# Mutating a nanobody against an imm11 family protein

The target is an imm11 family protein from an unclassified Snodgrassella.

Target sequence, possibly a single domain: SFDFYRCCGFIVISPRLATLLSSYKDFLKDVQLLDANVVINGQNHSGFKALNILRMLSCIDVDKSDSEPLLANLPDSPLWFTKIVFKQNIVEDFCMARCQESEEHIVMSDKLRQFFIENNIKGIDL

Starting nanobody, numbered sequentially like the target: QVQLQESGGGLVQAGGSLRLSCAASGSPISGASVTWYRQAPGKQREWVATMIRGGILIYASSVEGRFTLSRDNAKNTVYLQMNSLKPEDTAVYYCNLYRNGRSYWGQGTQVTVSS

Modelled complex:
Amino acid sequence: SFDFYRCCGFIVISPRLATLLSSYKDFLKDVQLLDANVVINGQNHSGFKALNILRMLSCIDVDKSDSEPLLANLPDSPLWFTKIVFKQNIVEDFCMARCQESEEHIVMSDKLRQFFIENNIKGIDL
Amino acid sequence: QVQLQESGGGLVQAGGSLRLSCAASGSPISGASVTWYRQAPGKQREWVATMIRGGILIYASSVEGRFTLSRDNAKNTVYLQMNSLKPEDTAVYYCNLYRNGRSYWGQGTQVTVSS
Repeated sequence: SFDFYRCCGFIVISPRLATLLSSYKDFLKDVQLLDANVVINGQNHSGFKALNILRMLSCIDVDKSDSEPLLANLPDSPLWFTKIVFKQNIVEDFCMARCQESEEHIVMSDKLRQFFIENNIKGIDL
Repeated sequence: QVQLQESGGGLVQAGGSLRLSCAASGSPISGASVTWYRQAPGKQREWVATMIRGGILIYASSVEGRFTLSRDNAKNTVYLQMNSLKPEDTAVYYCNLYRNGRSYWGQGTQVTVSS
């Protein structure tokens, strides 16, 4: 089984990962852990958490990225990115954040990414 | 071009039921994940429930046991059956279709639950 499931900027994590992240310094300043009920083949699975990522950062270099309005006939509609170039040298201290330019995109600090590797965190993109 | 249309909202008394529909065109729902979100005035958008490709259903604890996801692939539609409605369920409900790294949103349907 996997420790996190990702869809549309939506992340659900296993009880194991929820425990690890609850003790990770400053993680809960960026993210709320919400109780989630997971149903697989008609059976409920408890202890899973959905991530409500509260931290927002400007992460995407819009000028260097390829985007177009989501609705071609409404130029003020939200942007849809076909090529993303991330900003260099983000200086804010964070664990996990959504990109202001496209809320579906989630970034993690290098320290948190290394923590996932050290703890053999397994994920799946759904 | 993918388009989503929510329907089924309305005014209902507390304890009542509504069934919301999210009808998709331009992409089959069977290969996608479909999520319901809701947003009340002055509040952040809140995740409600997700139907993931492969039959996994995930519900927020605030709606667990009261709301049920289902789908009809022939009609390319996902349903949210909402039972035992409470005034705090009052919001605009949006569906989102997620496939291949892309997200598509409907325009929303209003649900109002009076006490």

All structures and binding outcomes here are computed predictions, not measurements.

## S33K, G55S and Y59V

Problem: Is binding gained or reduced with S33K, G55S and Y59V in the binder?

Solution: Reduced, by prediction. The mutant adds a positive charge to CDR1, while CDR2 trades a flexible glycine for serine and an aromatic ring for a small branched side chain. Neither it nor the starting design settles into a reliable pose, so contacts cannot explain the drop. The starting design stays.

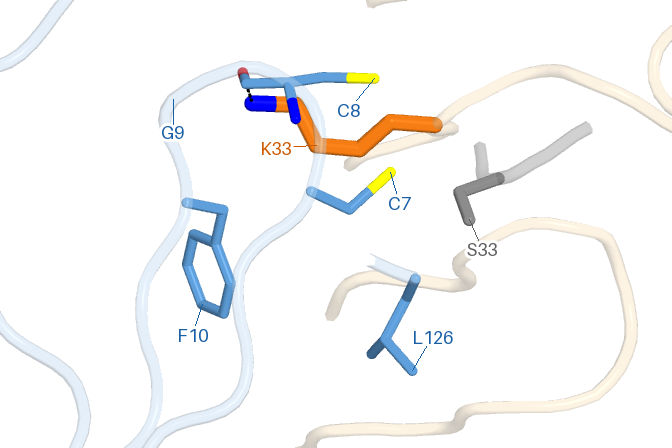
Binder S33K with target C7, C8, G9 and F10, showing the old side chain in gray, the new one in orange and target residues in blue. The close-ups each come from a single predicted structure, whose polar contacts are dashed; a bond that most other predictions lack is treated as absent in the text.

## S33G, I56P and Y59H

Problem: How do S33G, I56P and Y59H rate as a modification to the binder?

Solution: Harmful to predicted binding. Glycine can loosen CDR1, while in CDR2 proline constrains the backbone and histidine offers a smaller, more polar ring. Again the pose is too uncertain to reveal a cause, and the mutations are dropped.

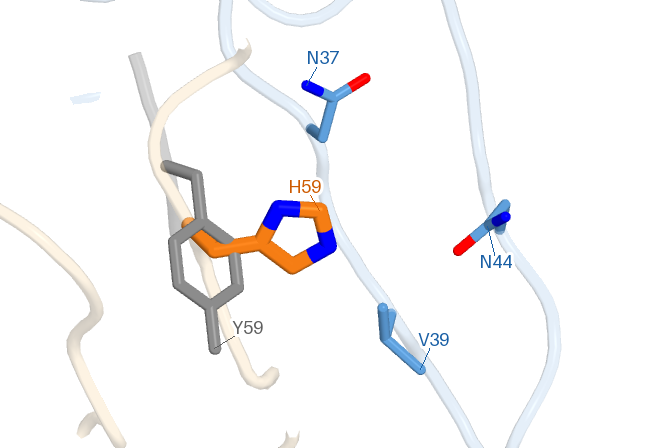
Binder Y59H with target N37, V39 and N44.

## S103W

Problem: Is the S103W mutant a stronger binder?

Solution: Yes, it is predicted to be stronger. With serine at this CDR3 position, the binder has no dependable placement. Tryptophan lies against target R98, E103 and E104 and donates a hydrogen bond to the backbone of target C8, while its own backbone hydrogen-bonds to target E104.

The broad indole ring probably anchors the loop by covering the carbon stems of those charged residues, a job serine is too small to do. This mutant becomes the best design so far.

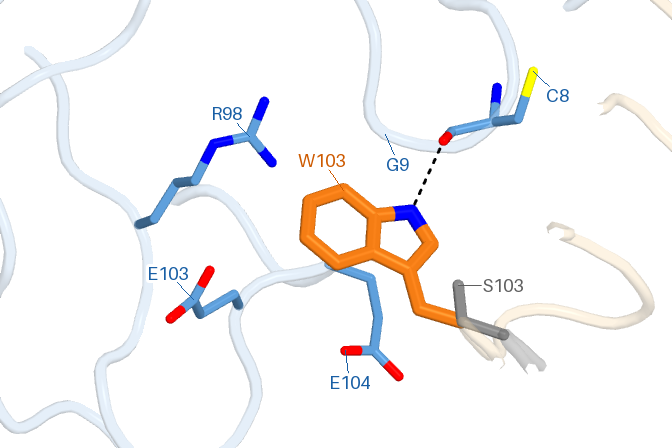
Binder S103W with target C8, G9, R98, E103 and E104.

## S33D, I52L and I56T

Problem: Is binding to the target worse or better with S33D, I52L and I56T?

Solution: Better, the prediction says. Beforehand, binder S33 in CDR1 rests on target C8, and I52 and I56 in CDR2 rest on target C7 and I40, respectively. Afterward, D33 and L52 have no lasting contact, and the smaller, more polar T56 only grazes target V38, V39 and I40.

These thinner contacts do not explain the gain, and no single mutation can take the credit. All three are carried forward.

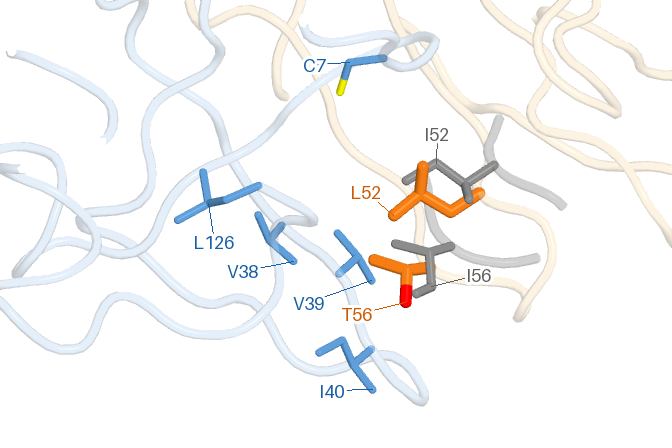
Binder I56T and I52L with target C7, V38, V39 and I40.

## Y98F

Problem: Does Y98F leave binding unchanged?

Solution: No, predicted binding falls sharply. Binder Y98 in CDR3 leans on target C8, and with phenylalanine the complex has no reliable pose. Only a hydroxyl is removed, and it has no evident hydrogen bond to the target, so the cause is unclear. The best design so far keeps Y98.

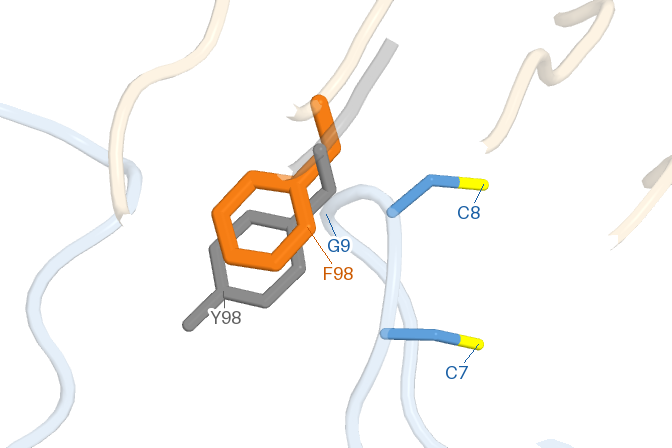
Binder Y98F with target C7, C8 and G9.

## R53S, T56I and W103S

Problem: Is binding gained or reduced with R53S, T56I and W103S?

Solution: Greatly reduced, as modelled. In the best design so far, binder R53 in CDR2 has no stable contact and T56 only brushes the target, whereas W103 sits against target G9, R98, E103 and E104. The mutant has no clear pose. Losing tryptophan is the likeliest cause, given what S103W does alone, and the set is discarded.

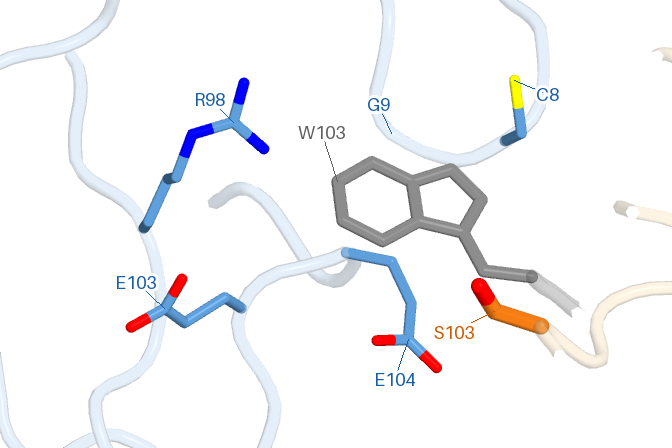
Binder W103S with target C8, G9, R98, E103 and E104.

## G54D

Problem: How does G54D rate as a modification to the binder?

Solution: Most likely harmful, as predicted binding declines. Neither glycine nor aspartate at this CDR2 position stays in touch with the target. Aspartate adds charge and limits backbone freedom, which may be costly without a partner, though the contacts offer no explanation. G54 stays.

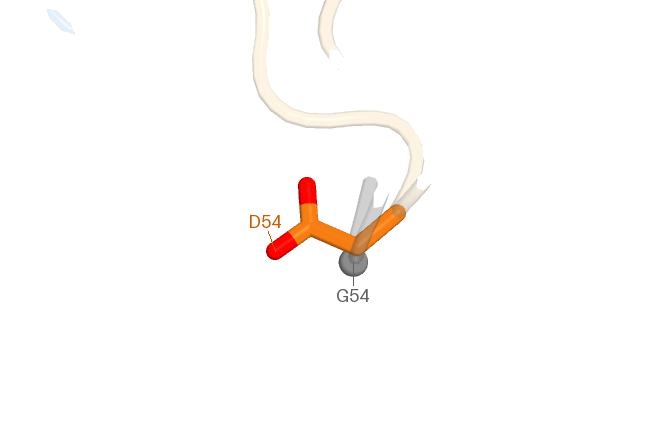
Binder G54D, with no target residue near enough to draw.

## D33T, T56I and W103S

Problem: Is the mutant with D33T, T56I and W103S a stronger binder?

Solution: No, it is expected to be much weaker. Binder D33 has no lasting contact to lose and T56 only a faint one, but serine again replaces the ring lying on target G9, R98, E103 and E104, and the pose becomes uncertain. Tryptophan's removal is the main suspect, although T56I accompanies it both times. None of these mutations is kept.

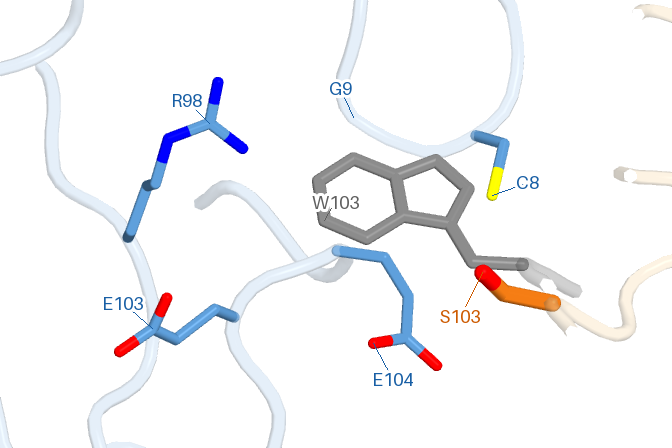
Binder W103S with target C8, G9, R98, E103 and E104.

## T50K, L57I and Y104W

Problem: Is binding to the target worse or better with T50K, L57I and Y104W?

Solution: Far worse, by prediction. In CDR2, binder T50 touches target F10, and L57 forms a backbone-to-backbone hydrogen bond with target V39. In CDR3, binder Y104 rests on target W80. The mutant has no trustworthy pose.

A long, charged lysine may fit poorly beside target F10, isoleucine branches closer to the bonded backbone, and tryptophan needs extra room. Any of these could be responsible, and all are dropped.

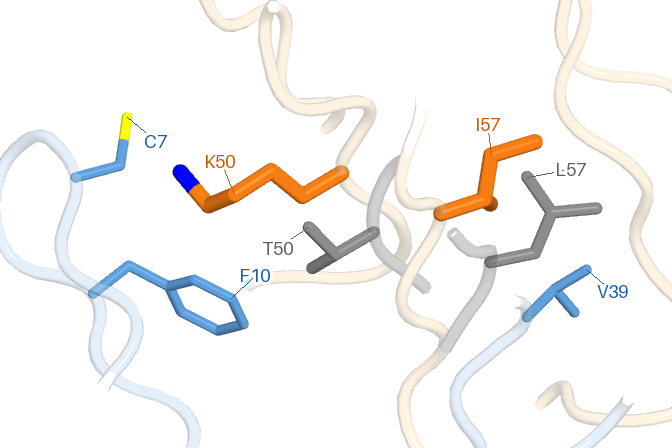
Binder L57I and T50K with target C7, F10 and V39.

## R102Y

Problem: Does R102Y leave binding unchanged?

Solution: No, computed binding goes down steeply. Binder R102 in CDR3 lies on target W80 and hydrogen-bonds to the backbone of target F81. With tyrosine, no convincing pose emerges. Arginine can lie along an aromatic face while reaching a backbone carbonyl, a combination that the stiffer tyrosine probably cannot reproduce here. R102 stays.

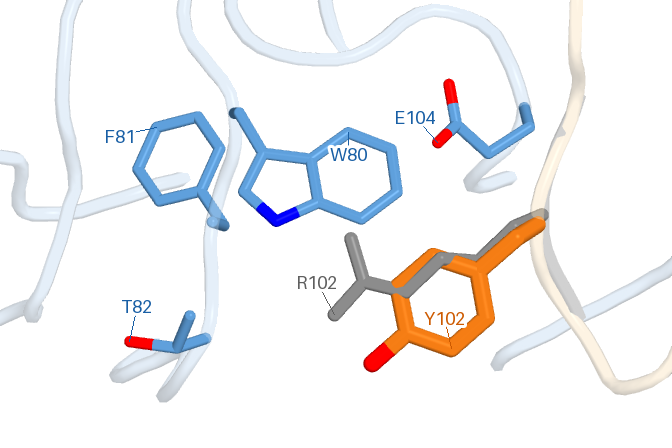
Binder R102Y, laid onto the earlier design's pose, with target W80, F81, T82 and E104.

## R53S, G54D and Y98F

Problem: Is binding gained or reduced with R53S, G54D and Y98F?

Solution: Gained, by prediction. Binder positions 53 and 54, previously without steady contacts, now lightly touch target R6. Binder F98 keeps tyrosine's contact with target C8 and adds G9. Elsewhere, binder D33 gains a salt bridge to target R6, L52 settles against that same arginine, and T56 meets target I40.

Removing a positive charge and adding a negative one plausibly makes CDR2 more welcoming to target R6. Since G54D and Y98F each lower predicted binding alone, the benefit appears to depend on the combination. This mutant is now the best design so far.

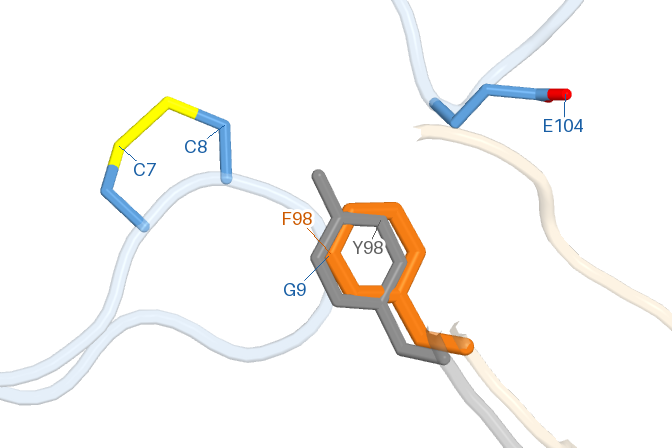
Binder Y98F with target C7, C8, G9 and E104.

## W103R

Problem: How does W103R rate as a modification to the binder?

Solution: Very harmful to predicted binding. Tryptophan's broad contact with target G9, R98, E103 and E104 gives way to a salt bridge with target E103, and the new arginine sits near the like charge of target R98.

Binder F98 picks up contact with target E104, but the binder loses its framework R45 salt bridge to target E103, its R102 hydrogen bond to target F81 and its Y104 contact with target W80. Repulsion and the missing ring likely unsettle CDR3, so W103 stays.

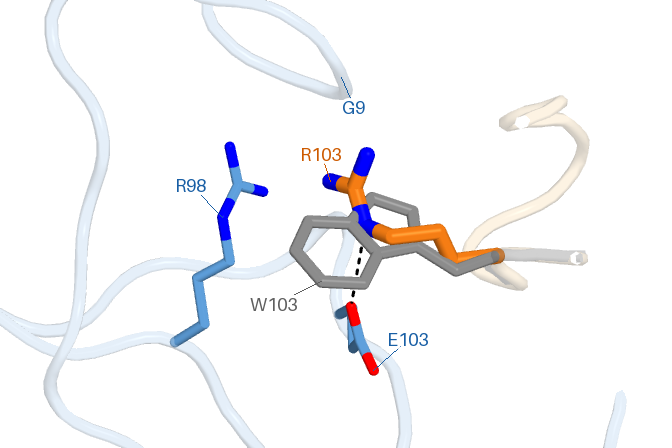
Binder W103R with target G9, R98 and E103, the old binder laid onto the new pose.

## L52I

Problem: Is the L52I mutant a stronger binder?

Solution: No, it is predicted to bind about as well. Isoleucine keeps leucine's contact with target R6 and adds Y5, while binder T56 loses its contact with target I40. These similarly sized hydrophobic residues seem to serve equally, and L52 is retained.

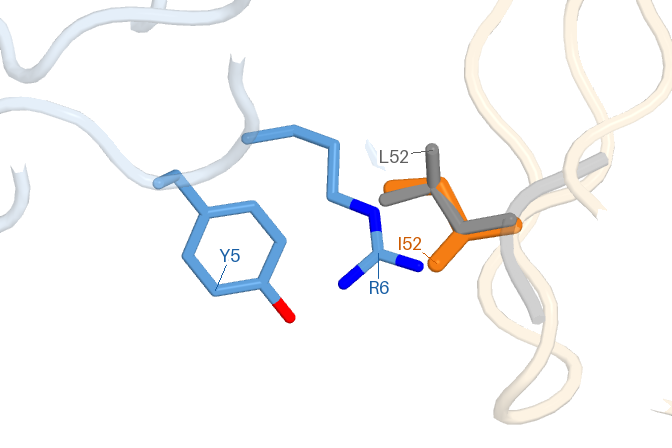
Binder L52I with target Y5 and R6.

## T50S

Problem: Is binding to the target worse or better with T50S?

Solution: Worse, as modelled. Serine still touches target F10, and binder S61 gains contact with target D35, but binder R102 loses its hydrogen bond to the backbone of target F81. Threonine's extra methyl group may help seat the binder, with effects reaching CDR3. T50 stays.

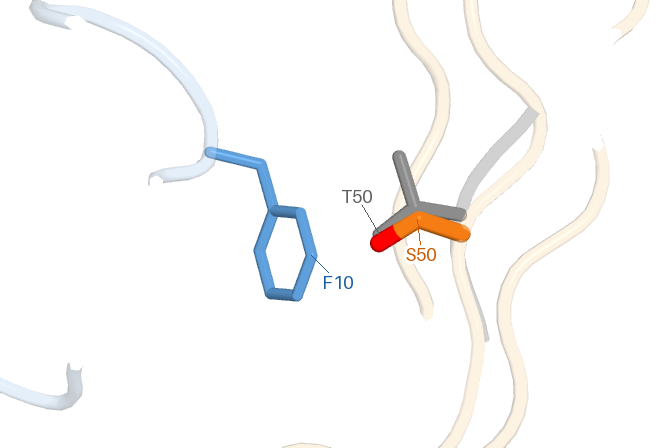
Binder T50S with target F10.

## G31E

Problem: Does G31E leave binding unchanged?

Solution: No, predicted binding goes up. Neither glycine nor glutamate at this CDR1 position holds a contact with the target, so direct interactions do not account for the gain. A less flexible loop or a more favorable charge might contribute. G31E joins the best design so far.

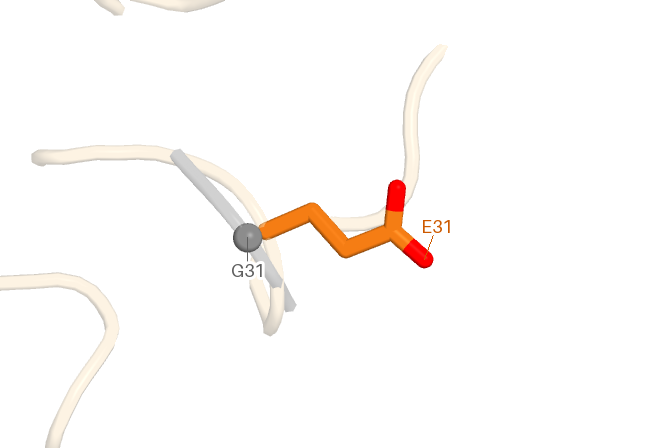
Binder G31E, with no target residue near enough to draw.

## I58L

Problem: Is binding gained or reduced with I58L?

Solution: Greatly reduced, by prediction. Binder I58 in CDR2 fits against a hydrophobic patch formed by target F10, V12 and V38. Leucine keeps the valines but loses F10. Because the two residues are isomers, the position of the branch probably determines the fit. I58 stays.

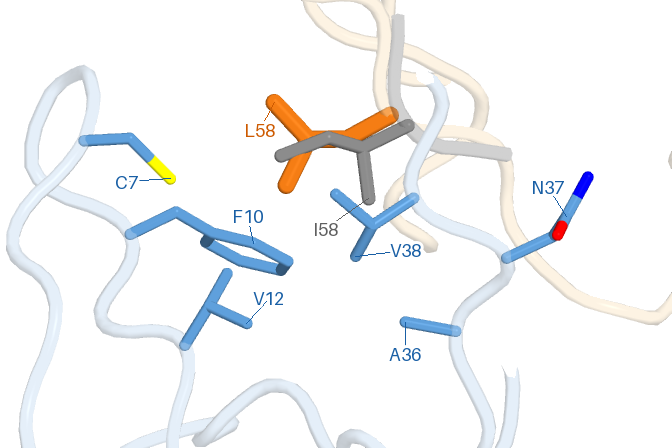
Binder I58L with target F10, V12, V38 and neighboring residues.

## What the target wants from a binder

The best design overall carries G31E, S33D, I52L, R53S, G54D, I56T, Y98F and S103W. It has a confidently modelled interface and far better predicted binding than the start.

Final sequence: QVQLQESGGGLVQAGGSLRLSCAASGSPISEADVTWYRQAPGKQREWVATMLSDGTLIYASSVEGRFTLSRDNAKNTVYLQMNSLKPEDTAVYYCNLFRNGRWYWGQGTQVTVSS

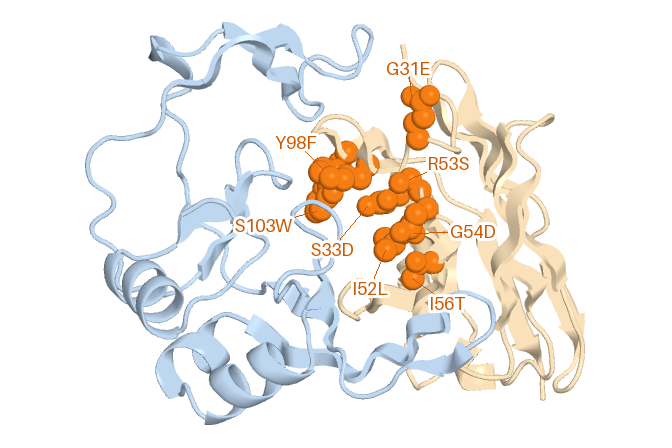
The final complex, with the target in pale blue, the binder in pale orange and side chains that differ from the start as orange spheres.

In CDR3, the predictions favor tryptophan at 103, lying across target G9, R98, E103 and E104, and arginine at 102, engaging target W80 and the F81 backbone. Binder Y104 also rests on target W80, and framework R45 pairs with target E103.

Around target F10, they favor closely fitting, beta-branched side chains at binder T50 and I58, alongside framework W47. The backbones of binder L57 and Y59 hydrogen-bond to target V39 and N37, respectively, and framework E64 also bonds to target N37.

Near target R6, they favor acidic surroundings, with binder D33 making the salt bridge and leucine or isoleucine at 52 supplying hydrophobic contact. Binder D54 and F98 are favored only when introduced together with S53, and E31 helps without a steady contact.

The predictions argue against serine or arginine at binder position 103, tyrosine at 102, and even the conservative mutations T50S and I58L.